The residue to notice first on this target is a tryptophan. It sits in a strand with its large, greasy ring available to a partner, and a second tryptophan waits on a nearby helix, close to a pair of acids. The target is a toxin protein from a Gammaproteobacteria bacterium, and the binder is a nanobody, which reaches it with three loops, CDR1, CDR2 and CDR3.

Everything said here about structure and binding was computed by a structure prediction model; no assay has tested any of it.

The target sequence: MKGDGGGDQGDGKGESRSVKWRITVPARRDLAGIWPYTQLRWNAGQADRYLDLLTARIVWLAGNKNLWIVRDDIRDGLFCYGEGRHRIFFTETSGVLTVVRVLHERMDIKRYVK

The starting nanobody: QVQLVESGGGSVQAGGSLRLSCAASGQTLGLRVMGWFRQAPGKEREGVAALSTKGGNTYYADSVKGRFTVSLDNAKNTVYLQMNSLKPEDTALYYCAATLVPVVDNPRAENIFYWGQGTQVTVSA

The predicted pose of the binder on its target:
Amino acid sequence: MKGDGGGDQGDGKGESRSVKWRITVPARRDLAGIWPYTQLRWNAGQADRYLDLLTARIVWLAGNKNLWIVRDDIRDGLFCYGEGRHRIFFTETSGVLTVVRVLHERMDIKRYVK
Amino acid sequence: QVQLVESGGGSVQAGGSLRLSCAASGQTLGLRVMGWFRQAPGKEREGVAALSTKGGNTYYADSVKGRFTVSLDNAKNTVYLQMNSLKPEDTALYYCAATLVPVVDNPRAENIFYWGQGTQVTVSA
Repeated sequence: MKGDGGGDQGDGKGESRSVKWRITVPARRDLAGIWPYTQLRWNAGQADRYLDLLTARIVWLAGNKNLWIVRDDIRDGLFCYGEGRHRIFFTETSGVLTVVRVLHERMDIKRYVK
Repeated sequence: QVQLVESGGGSVQAGGSLRLSCAASGQTLGLRVMGWFRQAPGKEREGVAALSTKGGNTYYADSVKGRFTVSLDNAKNTVYLQMNSLKPEDTALYYCAATLVPVVDNPRAENIFYWGQGTQVTVSA
């Protein structure tokens, strides 16, 4: 059963979508840590672009349910999608996409996603 | 790891002006939207004004358009809310807000990453 959680609409100009999404505190921490790591490895401009890519992917996923990759092998109800060097882990309840983690592809996923 | 500290709240008579400031510290370079929410007694927190740190886009709630102006001093990592022509219905606790999510239009509280502690604005008739 899908709930009626609050969220944001997609950001496409000239379009209106009732797609809701949210980012949990752990996932916000993941995203916040990626920016300075990318800045130190490359530069601030690339860090901005990479964070834009990751956040745009989250918004895009909320409108593209048919492309979600099931990861019930890790946790019941878990989905993922890869972007760049990271994987976005999320769940869905009542039409609200909830991002639970954004982890580097080399991290041991079962260790950090419960 | 961003801290937001508001100042500039207070009491003013209707028709008056106040300027709120919010100093951001910590890992501020990745912030993409900064702005202001408010919460009046018995009401839900609502977005008041916001701006993009990178593109100059702004948002204003319909109730404050033409009276409030949001601005950013990137050198000081400080966002301001200039509030003119204040009305008793503007009385609320005002919160500074910031997020890495680059969506400025109609910001939603559940996508805000960082909140200040709030500063009270009271407008007497």

Residues are counted straight along each chain as shown, not by an antibody numbering scheme. The strand tryptophan is target W21, the helix one is W35, and the acids are D48 and D52. In the starting pose, binder CDR3 did most of the work. V101 and N111 packed against W21, L100 covered target L31 and A32, P102 met T55, and F113 lay across I23, R28 and L31. The backbone of E110 hydrogen-bonded to R28. From CDR1, R32 paired with D52, L29 rested on W35 and Q27 on P36. From CDR2, K54 paired with D48. This was the first baseline.

## Step 1: N106D

The first edit was N106D, in binder CDR3. N106 had no lasting contact with the target. Introduced into the baseline, N106D produced no net change in predicted binding, so the baseline stayed. D106 found no steady contact either, although the pose shifted. A residue that touches little probably has little to lose when it gains a charge.

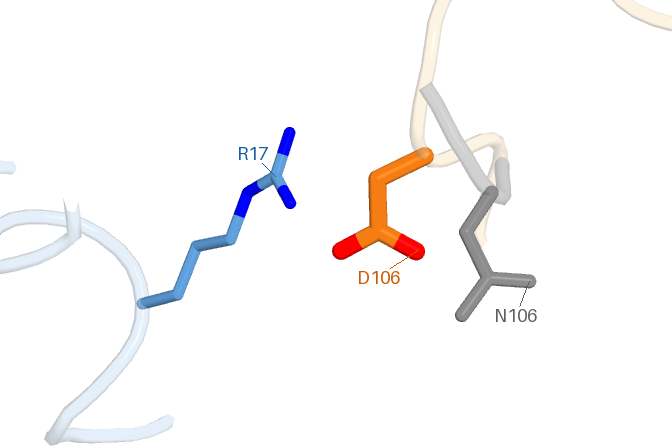
N106D, with the old side chain in gray, the new one in orange and target residue R17 in blue. In every panel, a dashed line is a polar contact in that particular model; a bond that most other predictions lack is treated as absent in the text.

## Step 2: L100P and P102A

Two CDR3 edits came together. L100 packed on target L31 and A32, and P102 packed on T55. Predicted binding to the target, given L100P and P102A, dropped sharply, and the baseline stayed. The model could not place either new residue reliably. Both replacements were smaller, which may have cost packing, but the pair cannot say which edit mattered more.

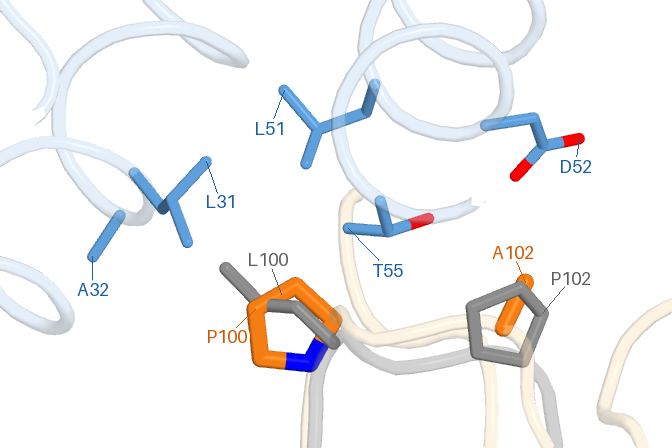
L100P and P102A beside target residues L31, A32, L51, D52 and T55.

## Step 3: R32A and L100E

Here CDR1 and CDR3 changed at once. R32 held a salt bridge to target D52, while L100 covered L31 and A32. The R32A, L100E variant was predicted to lose a great deal of affinity, and it was set aside. Neither new side chain had a trustworthy position. Alanine cannot pair with an acid, and glutamate is a poor match for greasy neighbors, so either edit could have contributed.

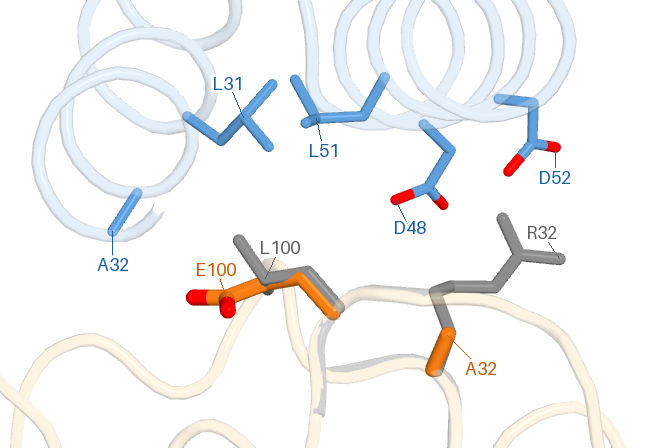
R32A and L100E, laid onto the earlier design's pose, near target residues L31, A32, D48, L51 and D52.

## Step 4: R32Q and N111S

R32 was edited again, this time to glutamine, alongside N111S in CDR3. R32 paired with target D52, and N111 packed on W21. Introduced into the baseline, the two edits produced a large predicted loss in binding, so the baseline held. No dependable contacts could be read for Q32 or S111. Glutamine is polar but uncharged, so the lost charge may have hurt; the part played by serine stays open.

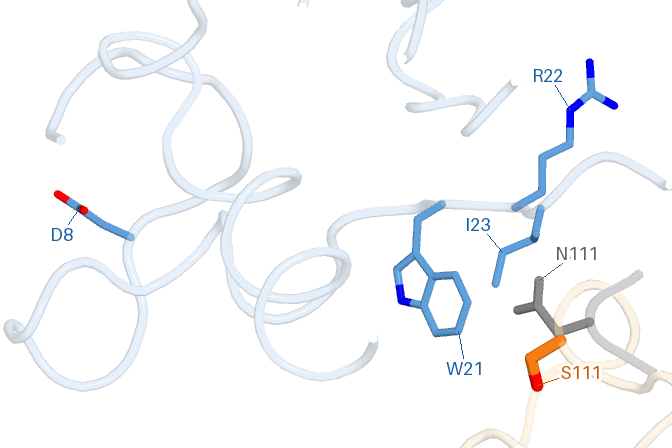
N111S, with target residues D8, W21, R22 and I23.

## Step 5: R108V and F113S

Both edits fell in CDR3. R108 packed on target G7, and F113 spread over I23, R28 and L31. Predicted binding, given R108V and F113S, dropped plainly, though not as far as in the steps just before. The baseline was kept. The new residues had no reliable placement. Serine offers far less greasy surface than phenylalanine, a likely part of the cost, but R108V was never separated from it.

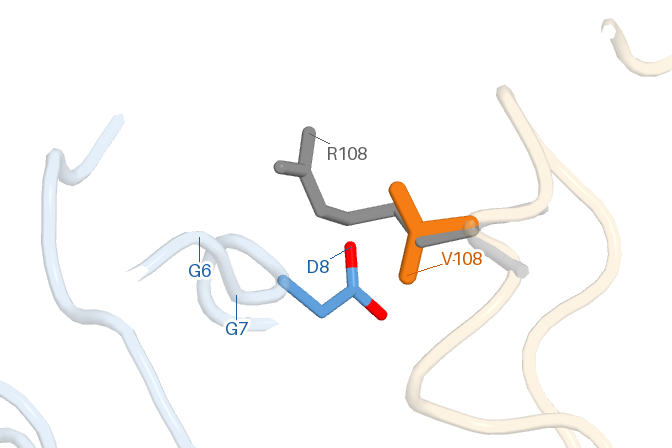
R108V, laid onto the earlier design's pose, beside target residues G6, G7 and D8.

## Step 6: L100F

This edit stood alone. L100, in CDR3, packed on target L31 and A32, and phenylalanine is also greasy, only larger and aromatic. The L100F variant was predicted to lose affinity, a plain drop, and the baseline remained. F100 could not be positioned with confidence. Since the new side chain was still hydrophobic, its extra bulk is the likelier problem.

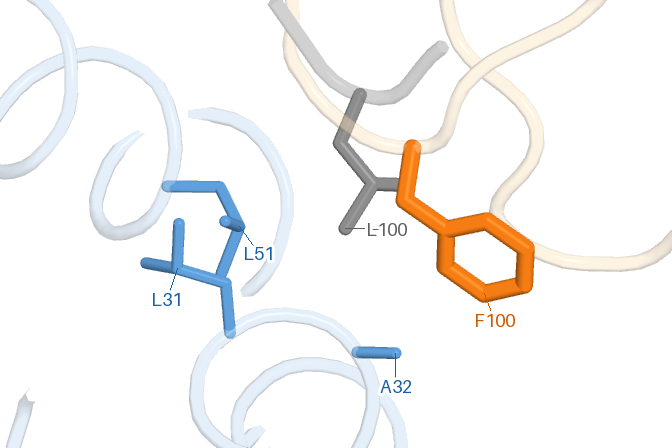
L100F, with target residues L31, A32 and L51.

## Step 7: P102Y and F113K

P102 touched target T55, and F113 packed on I23, R28 and L31. Both are in CDR3. Introduced into the baseline together, P102Y and F113K produced a large predicted loss in binding, and neither was kept. The model settled on no clear position for Y102 or K113. A lysine at 113 would bring positive charge toward R28, also positive, which may explain part of the loss.

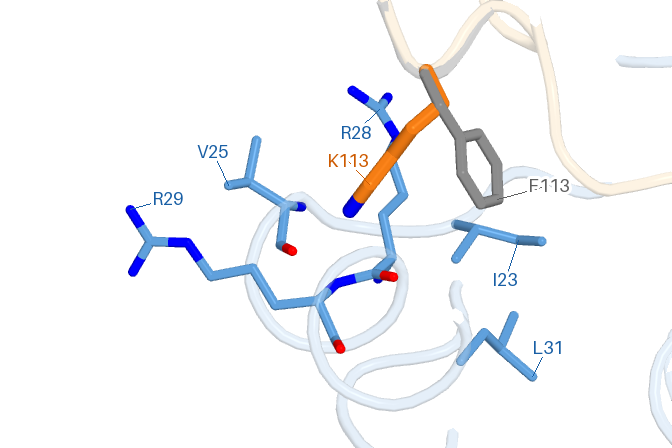
F113K, laid onto the earlier design's pose, near target residues I23, V25, R28, R29 and L31.

## Step 8: L29F and P107L

L29, in CDR1, rested on target W35; P107, in CDR3, had no steady contact. Predicted binding, given L29F and P107L, stayed level, so the baseline was unchanged. F29 still packed on W35, and L107 still touched nothing lasting. The pose moved: R32 gained a salt bridge with D48, while P102 let go of T55. That gain and loss may have roughly cancelled.

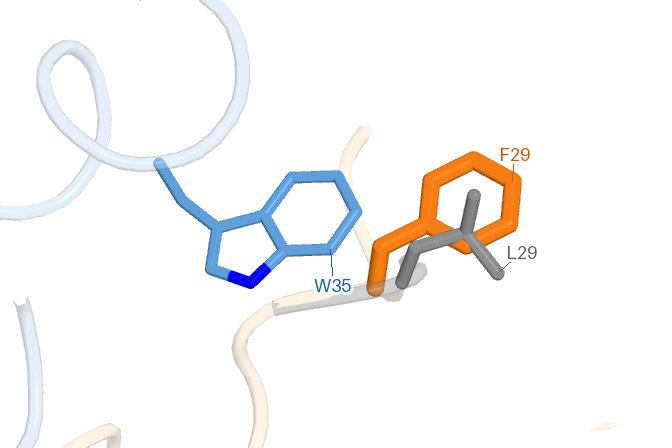
L29F beside target residue W35.

## Step 9: L29M and E110L

L29 again faced target W35, and the backbone of E110, in CDR3, hydrogen-bonded to R28. The L29M, E110L variant was predicted to lose much of its affinity, and the baseline carried on. Contacts for both new residues were too uncertain to read. Leucine removes the negative charge near R28, a possible cause, though the edits were not tested apart.

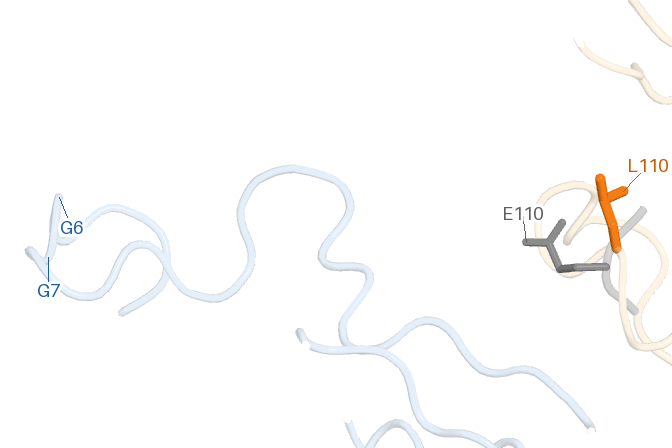
E110L, with target residues G6 and G7.

## Step 10: G30E and R32E

Both edits placed glutamates in CDR1. G30 made only slight contact with target W35, while R32 paired with D52. Introduced into the baseline, G30E and R32E produced a large predicted loss, and they were dropped. Neither glutamate had a dependable position. Negative charges facing D48 and D52 would be expected to repel, which is the simplest reading.

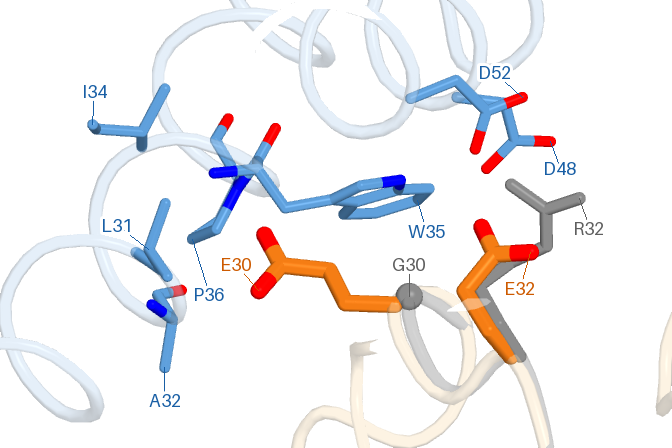
G30E and R32E, laid onto the earlier design's pose, near target residues L31, A32, I34, W35, P36, D48 and D52.

## Step 11: F113H

F113 was now edited by itself. In the baseline it packed on target I23, R28 and L31. Predicted binding, given F113H, dropped heavily, and the baseline stayed. H113 had no reliable placement. Histidine keeps an aromatic ring but is more polar, so it probably suits the greasy I23 and L31 less well.

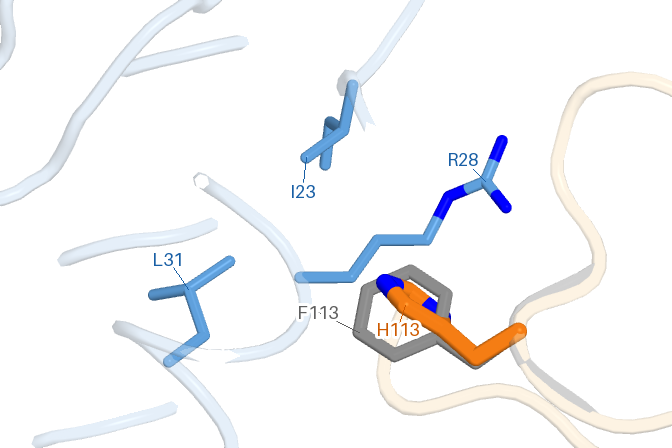
F113H, laid onto the earlier design's pose, with target residues I23, R28 and L31.

## Step 12: K54R

K54, in CDR2, formed a salt bridge with target D48. Arginine keeps the positive charge in a different, broader head group. The K54R variant was predicted to gain affinity, and it became the new baseline. R54 kept the bridge to D48, and as the pose shifted, R32 packed on D48 and paired with it too. Two arginines near the acids probably strengthened the charge match.

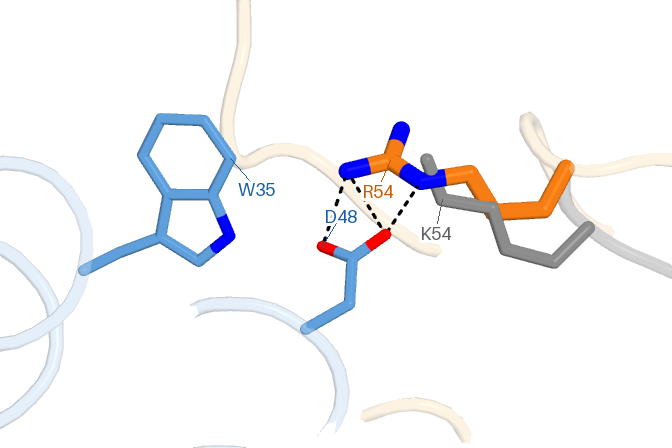
K54R beside target residues W35 and D48.

## Step 13: E110T and F113L

In the new baseline, E110 packed on target R22, with its backbone still bonded to R28, and F113 packed on R28 and L31. Introduced together, E110T and F113L produced a large predicted loss in binding, so K54R alone carried on. T110 only grazed W21, R22 and I23, and L113 kept R28 but not L31. R32 also lost D48. Smaller side chains may have filled the site less well; the edits' shares are unknown.

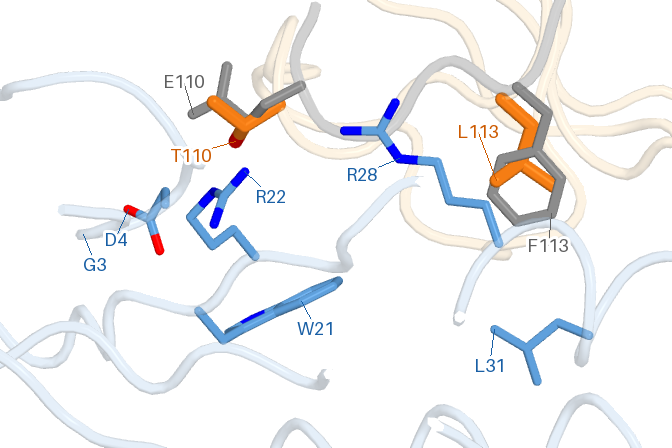
E110T and F113L, with target residues G3, D4, W21, R22, R28 and L31.

## Step 14: F113Y

Tyrosine is phenylalanine with a hydroxyl added. F113 packed on target R28 and L31. Predicted binding, given F113Y, dropped by a large margin, and the baseline was kept. Yet Y113 still packed on both residues, in a shifted pose. The listed contacts do not explain the loss; an added polar group in a greasy spot is only a possibility.

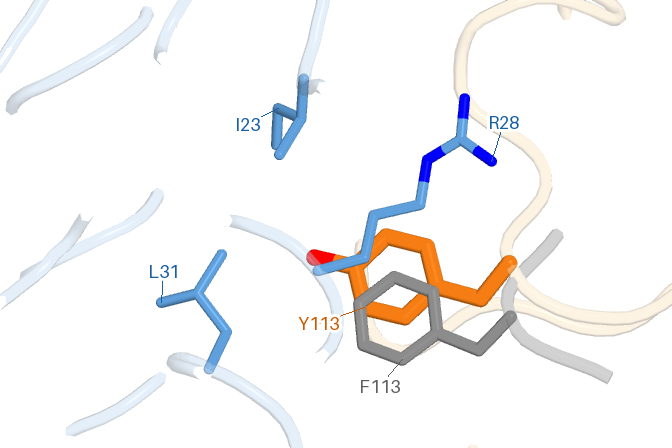
F113Y near target residues I23, R28 and L31.

## Step 15: L29G and D105S

L29 packed on target W35, and D105, in CDR3, had no steady contact. The L29G, D105S variant was predicted to gain affinity, and both edits joined the baseline. G29 only brushed W35 and D48, and S105 touched nothing lasting. Elsewhere, L100 packed on L31 and N111 on R22, while R32's packing on D48 and P102's on T55 disappeared. The smaller residue at 29 may have let the loops settle differently, but the pair was never split.

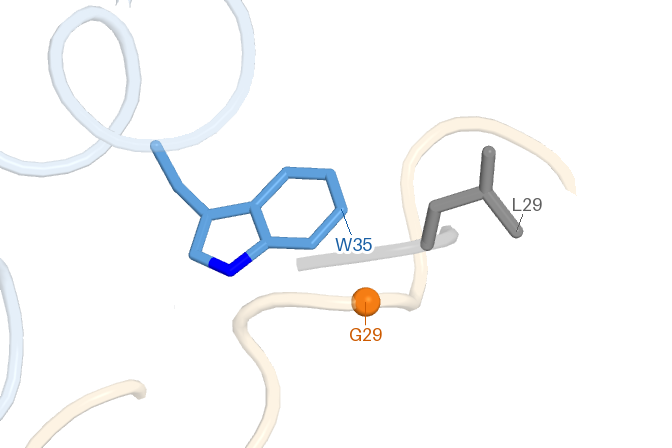
L29G, with target residue W35.

## Step 16: F113D

F113 now packed on target I23, R28 and L31. Introduced into the baseline, F113D produced a large predicted loss in binding, and the baseline stayed. The model gave D113 no firm position. Aspartate could in principle attract R28, but it is small and charged, a likely mismatch for I23 and L31.

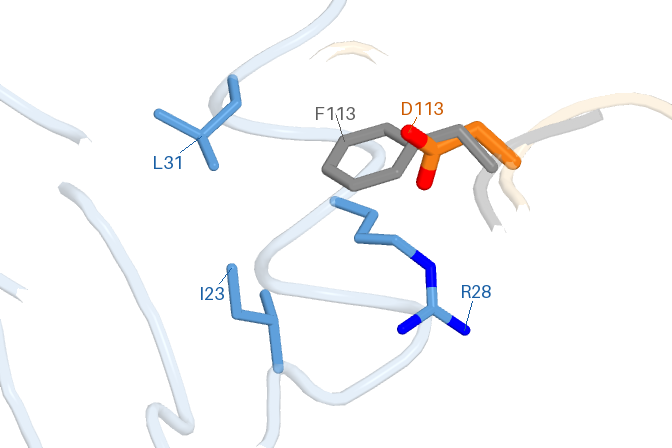
F113D beside target residues I23, R28 and L31.

## Step 17: G55S and V101I

G55, in CDR2, had no steady contact, while V101, in CDR3, packed on target W21 and T55. Predicted binding, given G55S and V101I, rose, and both edits were carried forward. S55 still made no lasting contact. I101 held W21 and T55 and added I23, so its slightly larger greasy side chain probably helped, though G55S was not tested separately.

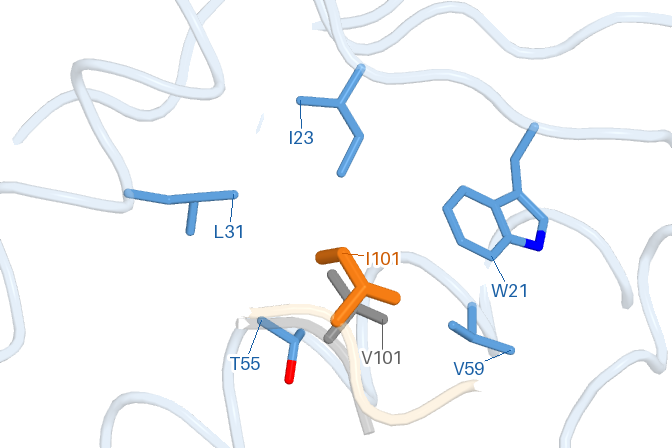
V101I, with target residues W21, I23, L31, T55 and V59.

## Where the design ended

This last variant was the best overall, with a large predicted gain over the start. It carried L29G, K54R, G55S, V101I and D105S.

The final nanobody: QVQLVESGGGSVQAGGSLRLSCAASGQTGGLRVMGWFRQAPGKEREGVAALSTRSGNTYYADSVKGRFTVSLDNAKNTVYLQMNSLKPEDTALYYCAATLIPVVSNPRAENIFYWGQGTQVTVSA

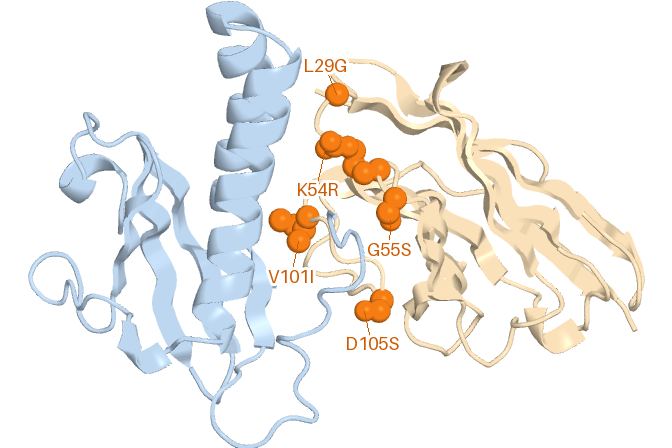
The whole final complex, with the target in pale blue, the binder in pale orange and the side chains that differ from the start as orange spheres.

## What this target wants from a binder

The predictions favor a greasy CDR3 set against W21 and its neighbors. Position 113 is the clearest case: they favor phenylalanine, since histidine, tyrosine and aspartate each lost heavily alone, and serine, lysine and leucine lost in pairs. At 100 they favor leucine; phenylalanine lost alone, and proline and glutamate lost in company. At 101, isoleucine looks promising, reaching W21, I23 and T55.

Toward D48 and D52, the predictions favor positive charge. Arginine beat lysine at 54. At 32, arginine looks worth keeping, because alanine, glutamine and glutamate all appeared in losing pairs, and acids there are best avoided.

E110 and N111 also look worth keeping. In the final pose, E110's backbone bonded to R28, and N111's side chain bonded to the backbone of W21 and I23. Their replacements lost only alongside other edits, so that advice is softer. Position 29 seems tolerant: glycine sat in a winning pair and phenylalanine in a neutral one, so packing on W35 there appears dispensable.